Biochemist: The target is the UPF0122 protein HEPPS_02230 from Candidatus Hepatoplasma crinochetorum: MNIKKINKLSKLTKYFDLYKLLLTEKQQQLFELYYFKDYSLTEIASFHNVSRTSVYDILKTAERNLVDLENKLKLNEINEELIKLIDKIEDKKLRDDFFNLLKKY

The starting binder is a nanobody: QVQLVESGGGSVQAGGSLRLSCAASGSTLSIYLMGWFRQAPGKEREGVAALIVKYGITYYADSVKGRFTVSLDNAKNTVYLQMNSLKPEDTALYYCAAVYEASFDDNNGDGVNYWGQGTQVTVSA

Structure prediction before any mutation:
């Protein structure tokens, strides 16, 4: 497997879950179609009556915005550190409660 | 504190099929990615297939594309590896892996948070 590709996609999807409401509605919609629904740039362009290049540019801007938001806000970094700490809790019920809280947000 | 239990390993002739299962229990809500690694004697452990749990997005090693399929039963917290058109070079100890971080090394499993005990797959000519 190509670890760089897996790690990039993993980061972008985690950042999207945290920050999607800070993107424009169009950026959200195109990101979901491309990354979660596996539509091609051409198919997305057809759905929205725009050029394939316009779809590509909007997706690249969305990706950059997600990376910039994480660089400033660090919510993903904080969540991953919290998971490490929560995993050390002996009480299974309490661990699950904390993981459910993280998953909610 | 996730436990991973593999099953479905065994011996099969070349061209045959096997289906591996990996049942996750414990604090499974933390799991972001589940996958399969394998290690043949004298070789380094390598990633075989992976799945992002929330979105069902799958990845495969080039050596198994078109022959292996990874899938998830969310209700049972169980990931499957359907292995078709098996070759003698697929002979290895297969490990289930679970990851909650955004990054790991698929060559040797650095960054993998939980490992199963492994299940042996043997493919005879």
């Amino acid at each position: 497997m190509n670890i760089k590709k897996i790690n990039k996609l993993s980061k972008l999807t985690k950042y999207f879950d945290l920050y999607k409401l800070l993107l424009t509605e169009k950026q959200q919609q195109l990101f979901e179609l491309y990354y979660f629904k596996d539509y091609s740039l051409t198919e997305i362009a057809s759905f929205h009556n725009v050029s394939r290049t316009s779809v590509y540019d909007i997706l690249k801007t969305a990706e950059r915005n997600l990376v910039d938001l994480e660089n400033k806000l660090k919510l993903n970094e904080i969540n991953e550190e919290l998971i490490k700490l929560i995993d050390k809790i002996e009480d299974k019920k309490l661990r699950d409660d904390f993981f459910n809280l993280l998953k909610k947000y | 504190q996730v436990q991973l239990v593999e099953s479905g390993g065994g011996s099969v002739q070349a061209g045959g099929s096997l289906r591996l299962s990996c049942a996750a229990s414990g604090s499974t809500l933390s799991i972001y990615l589940m996958g399969w690694f394998r290690q043949a004697p004298g070789k380094e452990r390598e990633g075989v297939a992976a799945l992002i749990v929330k979105y069902g997005i799958t990845y495969y090693a080039d050596s198994v594309k078109g022959r292996f399929t990874v899938s998830l039963d969310n209700a049972k917290n169980t990931v499957y590896l359907q292995m078709n058109s098996l070759k003698p070079e697929d002979t290895a100890l297969y490990y289930c892996a679970a990851v909650y971080e955004a990054s790991f090394d698929d060559n040797n499993g650095d960054g993998v948070n939980y490992w199963g005990q492994g299940t042996q797959v043997t493919v005879s000519a």

How does it sit on the target?

Structural biologist: All structures and binding effects here are computed estimates, with no experimental test behind them. Numbering runs sequentially along each chain, without an antibody scheme.

The binder's three CDR loops meet a mostly helical surface. In CDR1, L29 and S30 rest against target F99, and Y32 against target S10 and K14. In CDR2, K54 and Y55 converge on target D17. CDR3 stretches from target I83 and K84 to target I3, I6 and N7.

Biochemist: Call the best design so far the parent. What does Y55I do to it in round one?

Structural biologist: Predicted affinity decreases. Binder Y55 lies against target T13 and F36 and hydrogen-bonds to target D17. Isoleucine has neither the ring nor the hydroxyl, which may explain the loss, but the variant cannot be placed reliably enough to read its contacts.

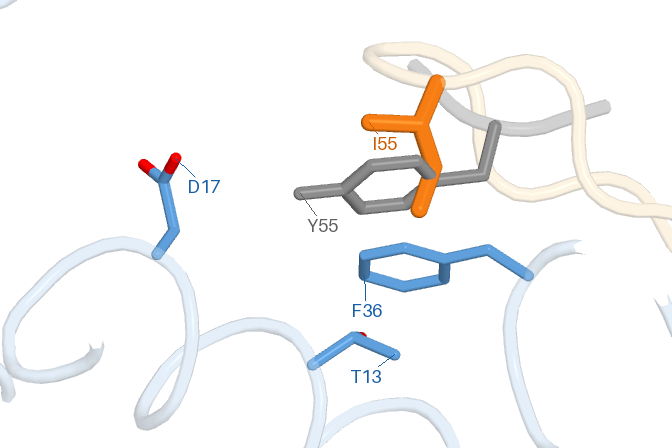
Y55I beside target T13, D17 and F36, with the old side chain gray, the new one orange and target residues blue. Each close-up shows one of several predicted models, with close polar atoms joined by dashes; a bond that most other predictions lack is treated as absent in the text.

Biochemist: What about D106W in CDR3?

Structural biologist: It is predicted to be helpful and enters the parent. The aspartate touches target I3, whereas the tryptophan lies against target I6 and makes a backbone hydrogen bond to target N7, as binder F104 loses its own. A large nonpolar ring probably suits this isoleucine patch better than a charged carboxylate does.

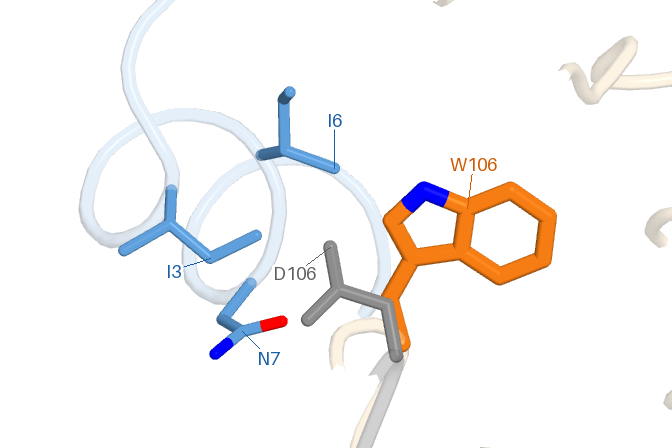
D106W near target I3, I6 and N7, with the old binder laid onto the new pose.

Biochemist: And K54Y in CDR2?

Structural biologist: That edit is predicted to be harmful. Binder K54 forms a salt bridge with target D17, while tyrosine finds no lasting partner. The positive charge seems to be what suits this acidic spot, and lysine stays.

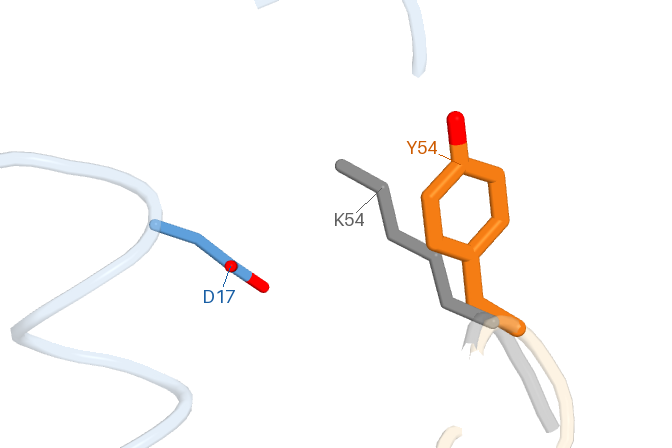
K54Y beside target D17.

Biochemist: What happens with Y32G in CDR1?

Structural biologist: Predicted affinity decreases. The tyrosine rests against target T13 and K14, and glycine keeps neither contact. The binder repositions and finds others, including its I52 against target S10, but these apparently cannot make up for the missing ring.

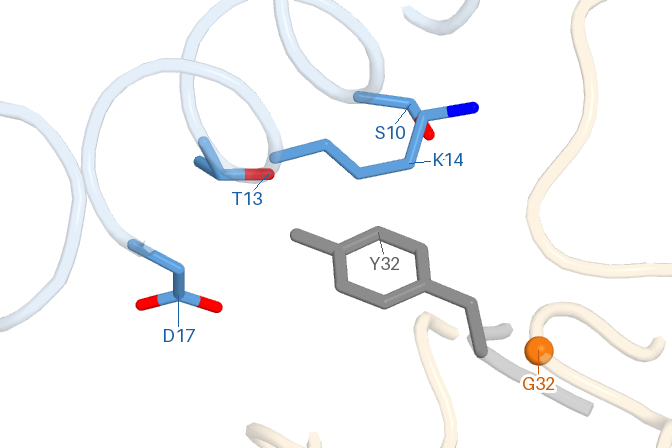
Y32G with target S10, T13, K14 and D17.

Biochemist: How does A102S+W106K fare, with both edits in CDR3?

Structural biologist: The pair is predicted to be very harmful. Binder A102 touches target K11 and K14 and makes a backbone hydrogen bond to target E80; serine instead touches target K84 as the binder moves. Lysine loses the tryptophan's hold on target I6 and N7. It may be a poor match for that nonpolar patch, but this round cannot divide the blame.

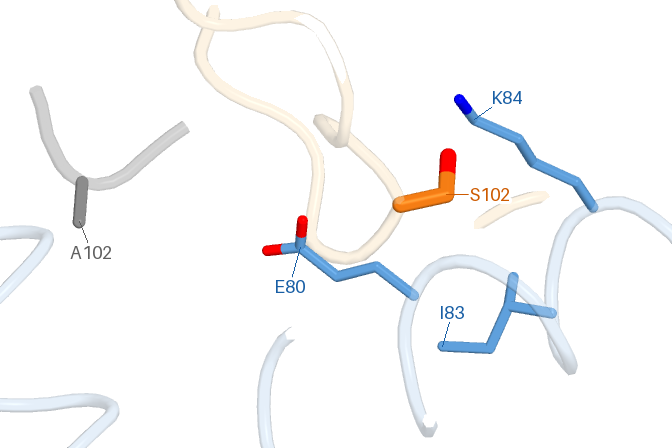
A102S near target E80, I83 and K84, with the old binder laid onto the new pose.

Biochemist: And L33I+A102Y?

Structural biologist: Predicted affinity increases, and both join W106 in the parent. Binder Y102 trades the alanine's contacts for a place along target E80, I83 and K84, with a hydrogen bond to target D87. Tyrosine can span neighboring helical turns while offering a polar tip. In CDR1, I33 reaches target I6, where leucine had no persistent contact. The binder also resettles, with its S30 bonding to target D87 and its T58 to target M1, so neither edit can take sole credit.

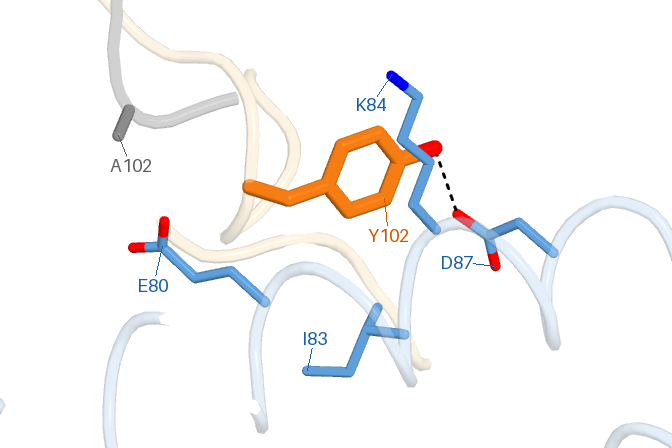
A102Y near target E80, I83, K84 and D87, with the old binder laid onto the new pose.

Biochemist: What does N107L do in CDR3?

Structural biologist: Predicted affinity decreases sharply. Binder N107 sits against target K4 and hydrogen-bonds to its backbone. Leucine is similar in size, but its side chain cannot form that bond. This is a plausible cause, though the variant has no dependable pose to confirm it.

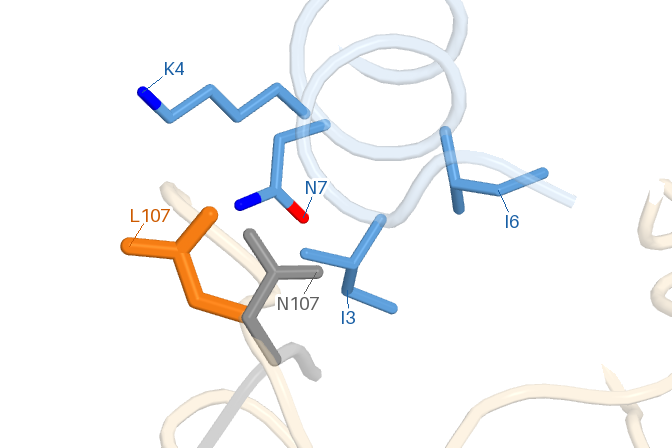
N107L with target I3, K4, I6 and N7.

Biochemist: And E101G, in the same loop?

Structural biologist: It is predicted to be harmful. Binder E101 leans on target I83 and makes a backbone hydrogen bond to target K14; glycine only grazes target K14 and E80. Binder S30 and Y102 also lose their bonds to target D87, although binder Q1 and S27 gain some there. Glycine may loosen the loop that positions Y102.

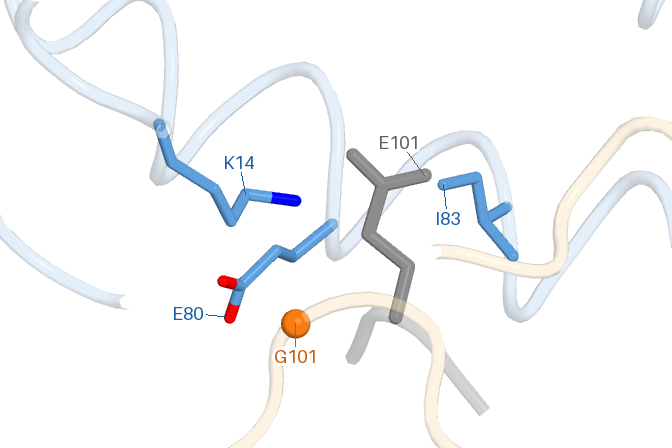
E101G with target K14, E80 and I83.

Biochemist: What if it comes with a CDR1 edit, as L29F+E101G?

Structural biologist: Predicted affinity again decreases relative to the parent. Binder L29 contacts target D96 and F99, while phenylalanine contacts target F99 and K103. Glycine still makes only glancing contact, and binder Y102 comes away from target E80 and I83. The added ring does not appear to compensate.

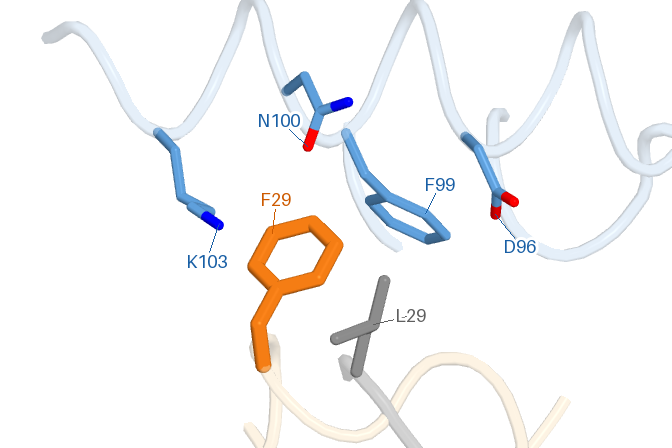
L29F with target D96, F99, N100 and K103.

Biochemist: How about A50F in CDR2?

Structural biologist: This one is predicted to be very harmful. The alanine just brushes target I3 and I6, yet the larger phenylalanine establishes no consistent contact. The binder moves, taking its I33 off target I6 and its I52 off target S10. There is probably no room for a ring here in the parent's arrangement.

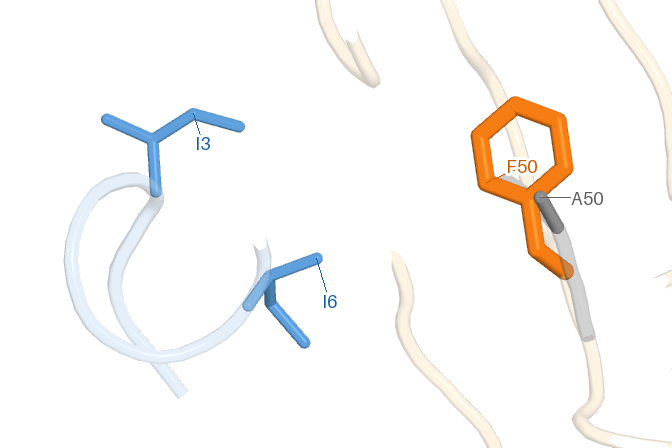
A50F beside target I3 and I6.

Biochemist: What comes of Y100K in CDR3?

Structural biologist: Predicted affinity increases, so K100 is carried forward. In the parent, the tyrosine only skims target D87, whereas lysine forms a salt bridge with it. With no other contact changes apparent, the likely gain is a complementary charge in place of an underused ring.

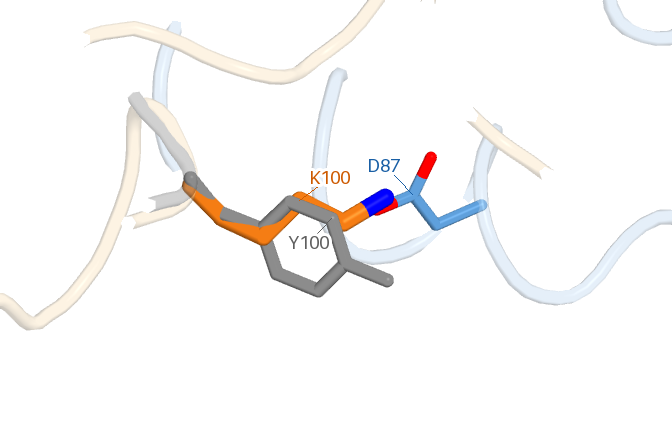
Y100K beside target D87.

Biochemist: And Y102S?

Structural biologist: It is predicted to be harmful. Serine hydrogen-bonds to target N76 and E80, but gives up the tyrosine's packing along target E80, I83, K84 and D87 and its bond to D87. Binder E101 also leaves target K14 and I83 for a salt bridge with target K84. The new polar contacts seem worth less than the broad surface the ring covers.

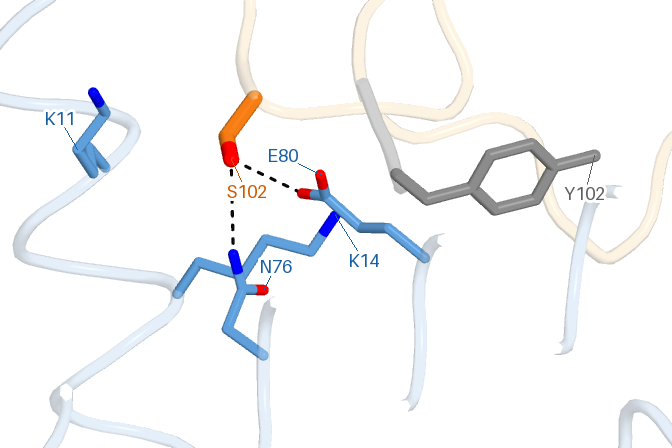
Y102S near target K11, K14, N76 and E80, with the old binder laid onto the new pose.

Biochemist: What does I33L+E101G give?

Structural biologist: A large decrease in predicted affinity. Leucine still touches target I6, as isoleucine does. Glycine loses the glutamate's contact with target I83 and its bond to target K14, and binder Y102 no longer lies against target D87. The contacts point toward E101G, but its solo round used an earlier parent, so I33L cannot be cleared.

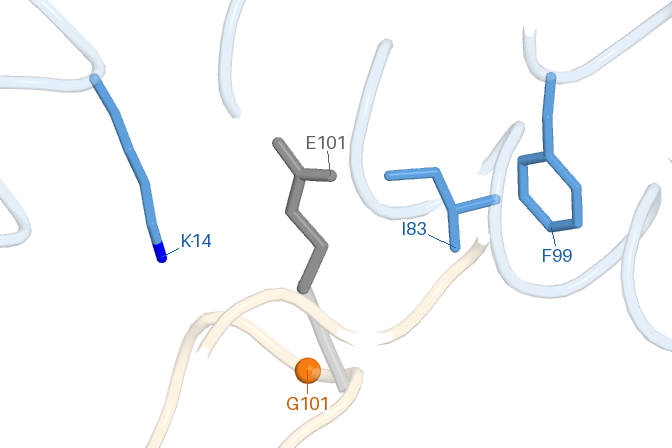
E101G with target K14, I83 and F99.

Biochemist: And L29F+E101G on the current parent?

Structural biologist: Here the pair is predicted to be very harmful. Phenylalanine keeps target F99 but loses target D96, glycine scarcely reaches target K14 and E80, and binder Y102 loses its packing against target D87. The penalty is larger than before K100 was present, which suggests that the cost of edits depends on their neighbors.

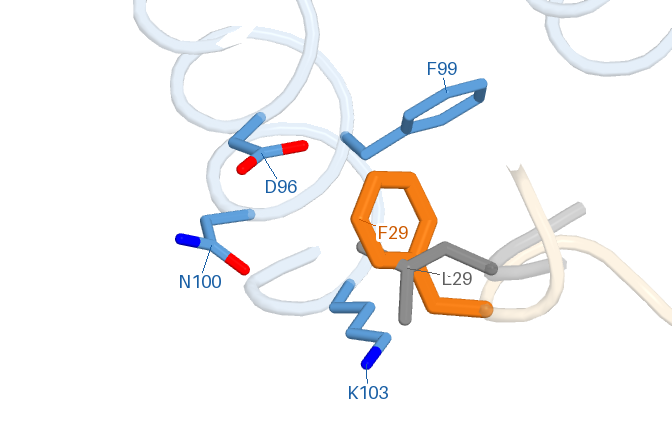
L29F beside target D96, F99, N100 and K103.

Biochemist: What about L29F+Y102H?

Structural biologist: Predicted affinity decreases steeply. Binder F29 now meets target D87, R95 and F99, but histidine retains only target E80 from the tyrosine's footprint. The smaller, more polar ring may cover that helix poorly, though this round does not separate the edits.

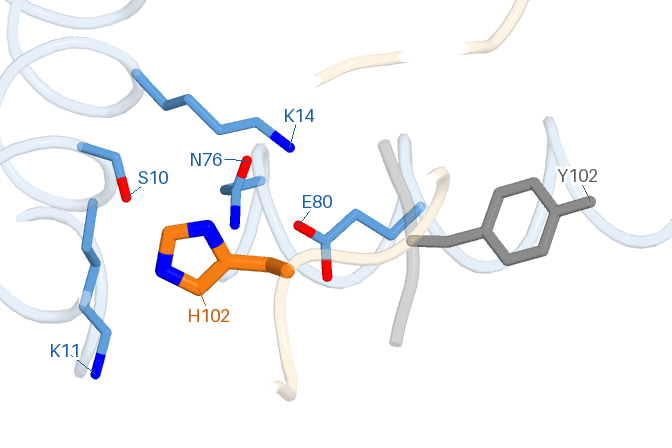
Y102H near target S10, K11, K14, N76 and E80, with the old binder laid onto the new pose.

Biochemist: And Y102A alone, restoring the starting residue?

Structural biologist: The reversal is predicted to be very harmful. Alanine holds none of the tyrosine's contacts. Binder S30 also loses its bond to target D87, and binder N107 lets go of target K4. This isolates the value of Y102 in this parent and suggests that it steadies other parts of the interface.

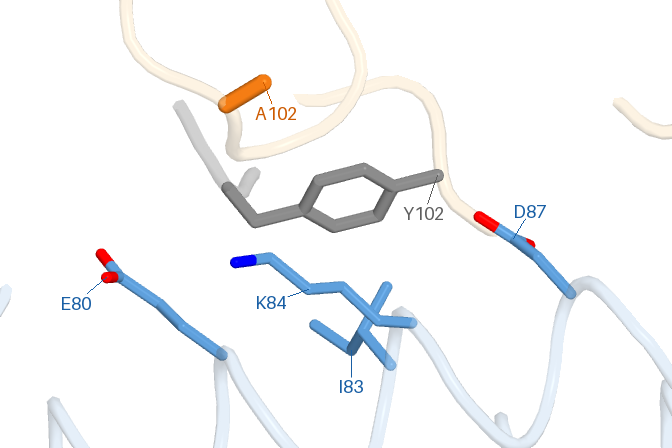
Y102A with target E80, I83, K84 and D87.

Biochemist: How does T58I in CDR2 turn out?

Structural biologist: It is predicted to be harmless, with essentially no change, and the parent keeps threonine. Binder T58 shares a backbone-to-backbone hydrogen bond with target M1, while isoleucine makes only faint contact there. That bond at the chain's end may contribute little.

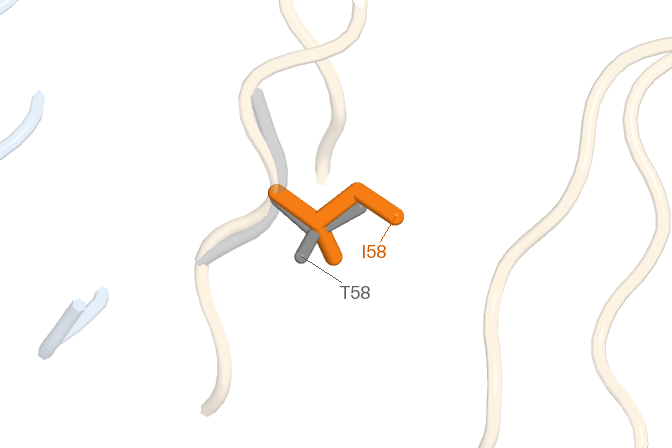
T58I, with no target residue close enough to be drawn.

Biochemist: And I33W in CDR1?

Structural biologist: Predicted affinity decreases greatly. Tryptophan meets target S10 instead of target I6, and the binder reorients. Its Y32 moves from target S10 toward target T13 and D17, and its S30 loses the bond to target D87. The bulky ring probably crowds its neighbor out of place.

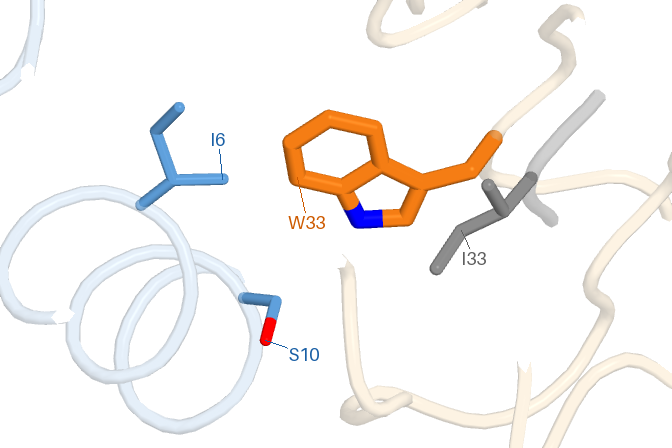
I33W beside target I6 and S10.

Biochemist: Which design is best overall?

Structural biologist: The one carrying L33I+Y100K+A102Y+D106W. Its predicted binding is far better than the starting design's, and its interface is modeled with confidence: QVQLVESGGGSVQAGGSLRLSCAASGSTLSIYIMGWFRQAPGKEREGVAALIVKYGITYYADSVKGRFTVSLDNAKNTVYLQMNSLKPEDTALYYCAAVKEYSFDWNNGDGVNYWGQGTQVTVSA

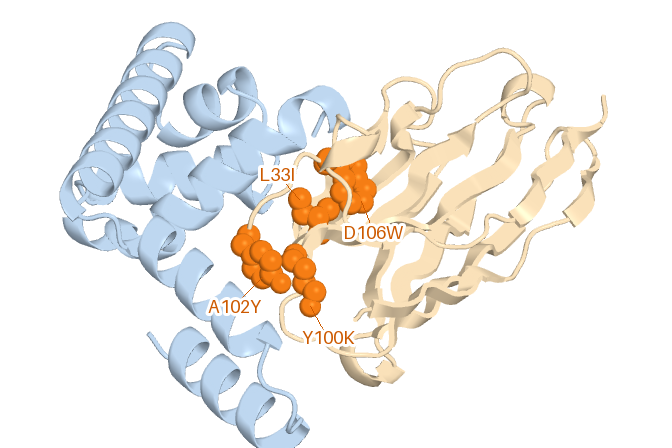
The whole final complex, with the target pale blue, the binder pale orange and side chains that differ from the start as orange spheres.

Biochemist: So what does this target want from a binder?

Structural biologist: Along the target helix from E80 to D87, the predictions favor tyrosine at binder position 102 for broad packing and a hydrogen bond, lysine at 100 to pair with target D87, and glutamate rather than glycine between them. Near the target's N terminus, they favor tryptophan at binder 106 against target I3 and I6, and asparagine at 107 for the backbone of target K4. Isoleucine at binder 33 fits there too, though its own contribution is not isolated. Around target S10 to D17, they favor keeping the binder's tyrosines at 32 and 55 and its positive charge at 54.

They disfavor bulky rings at binder 33 and 50, smaller replacements for those interface tyrosines, and side chains that abandon a matched charge or hydrogen bond. Added bulk appears to pay where it can lie along the target's surface, and to cost where it unseats useful contacts.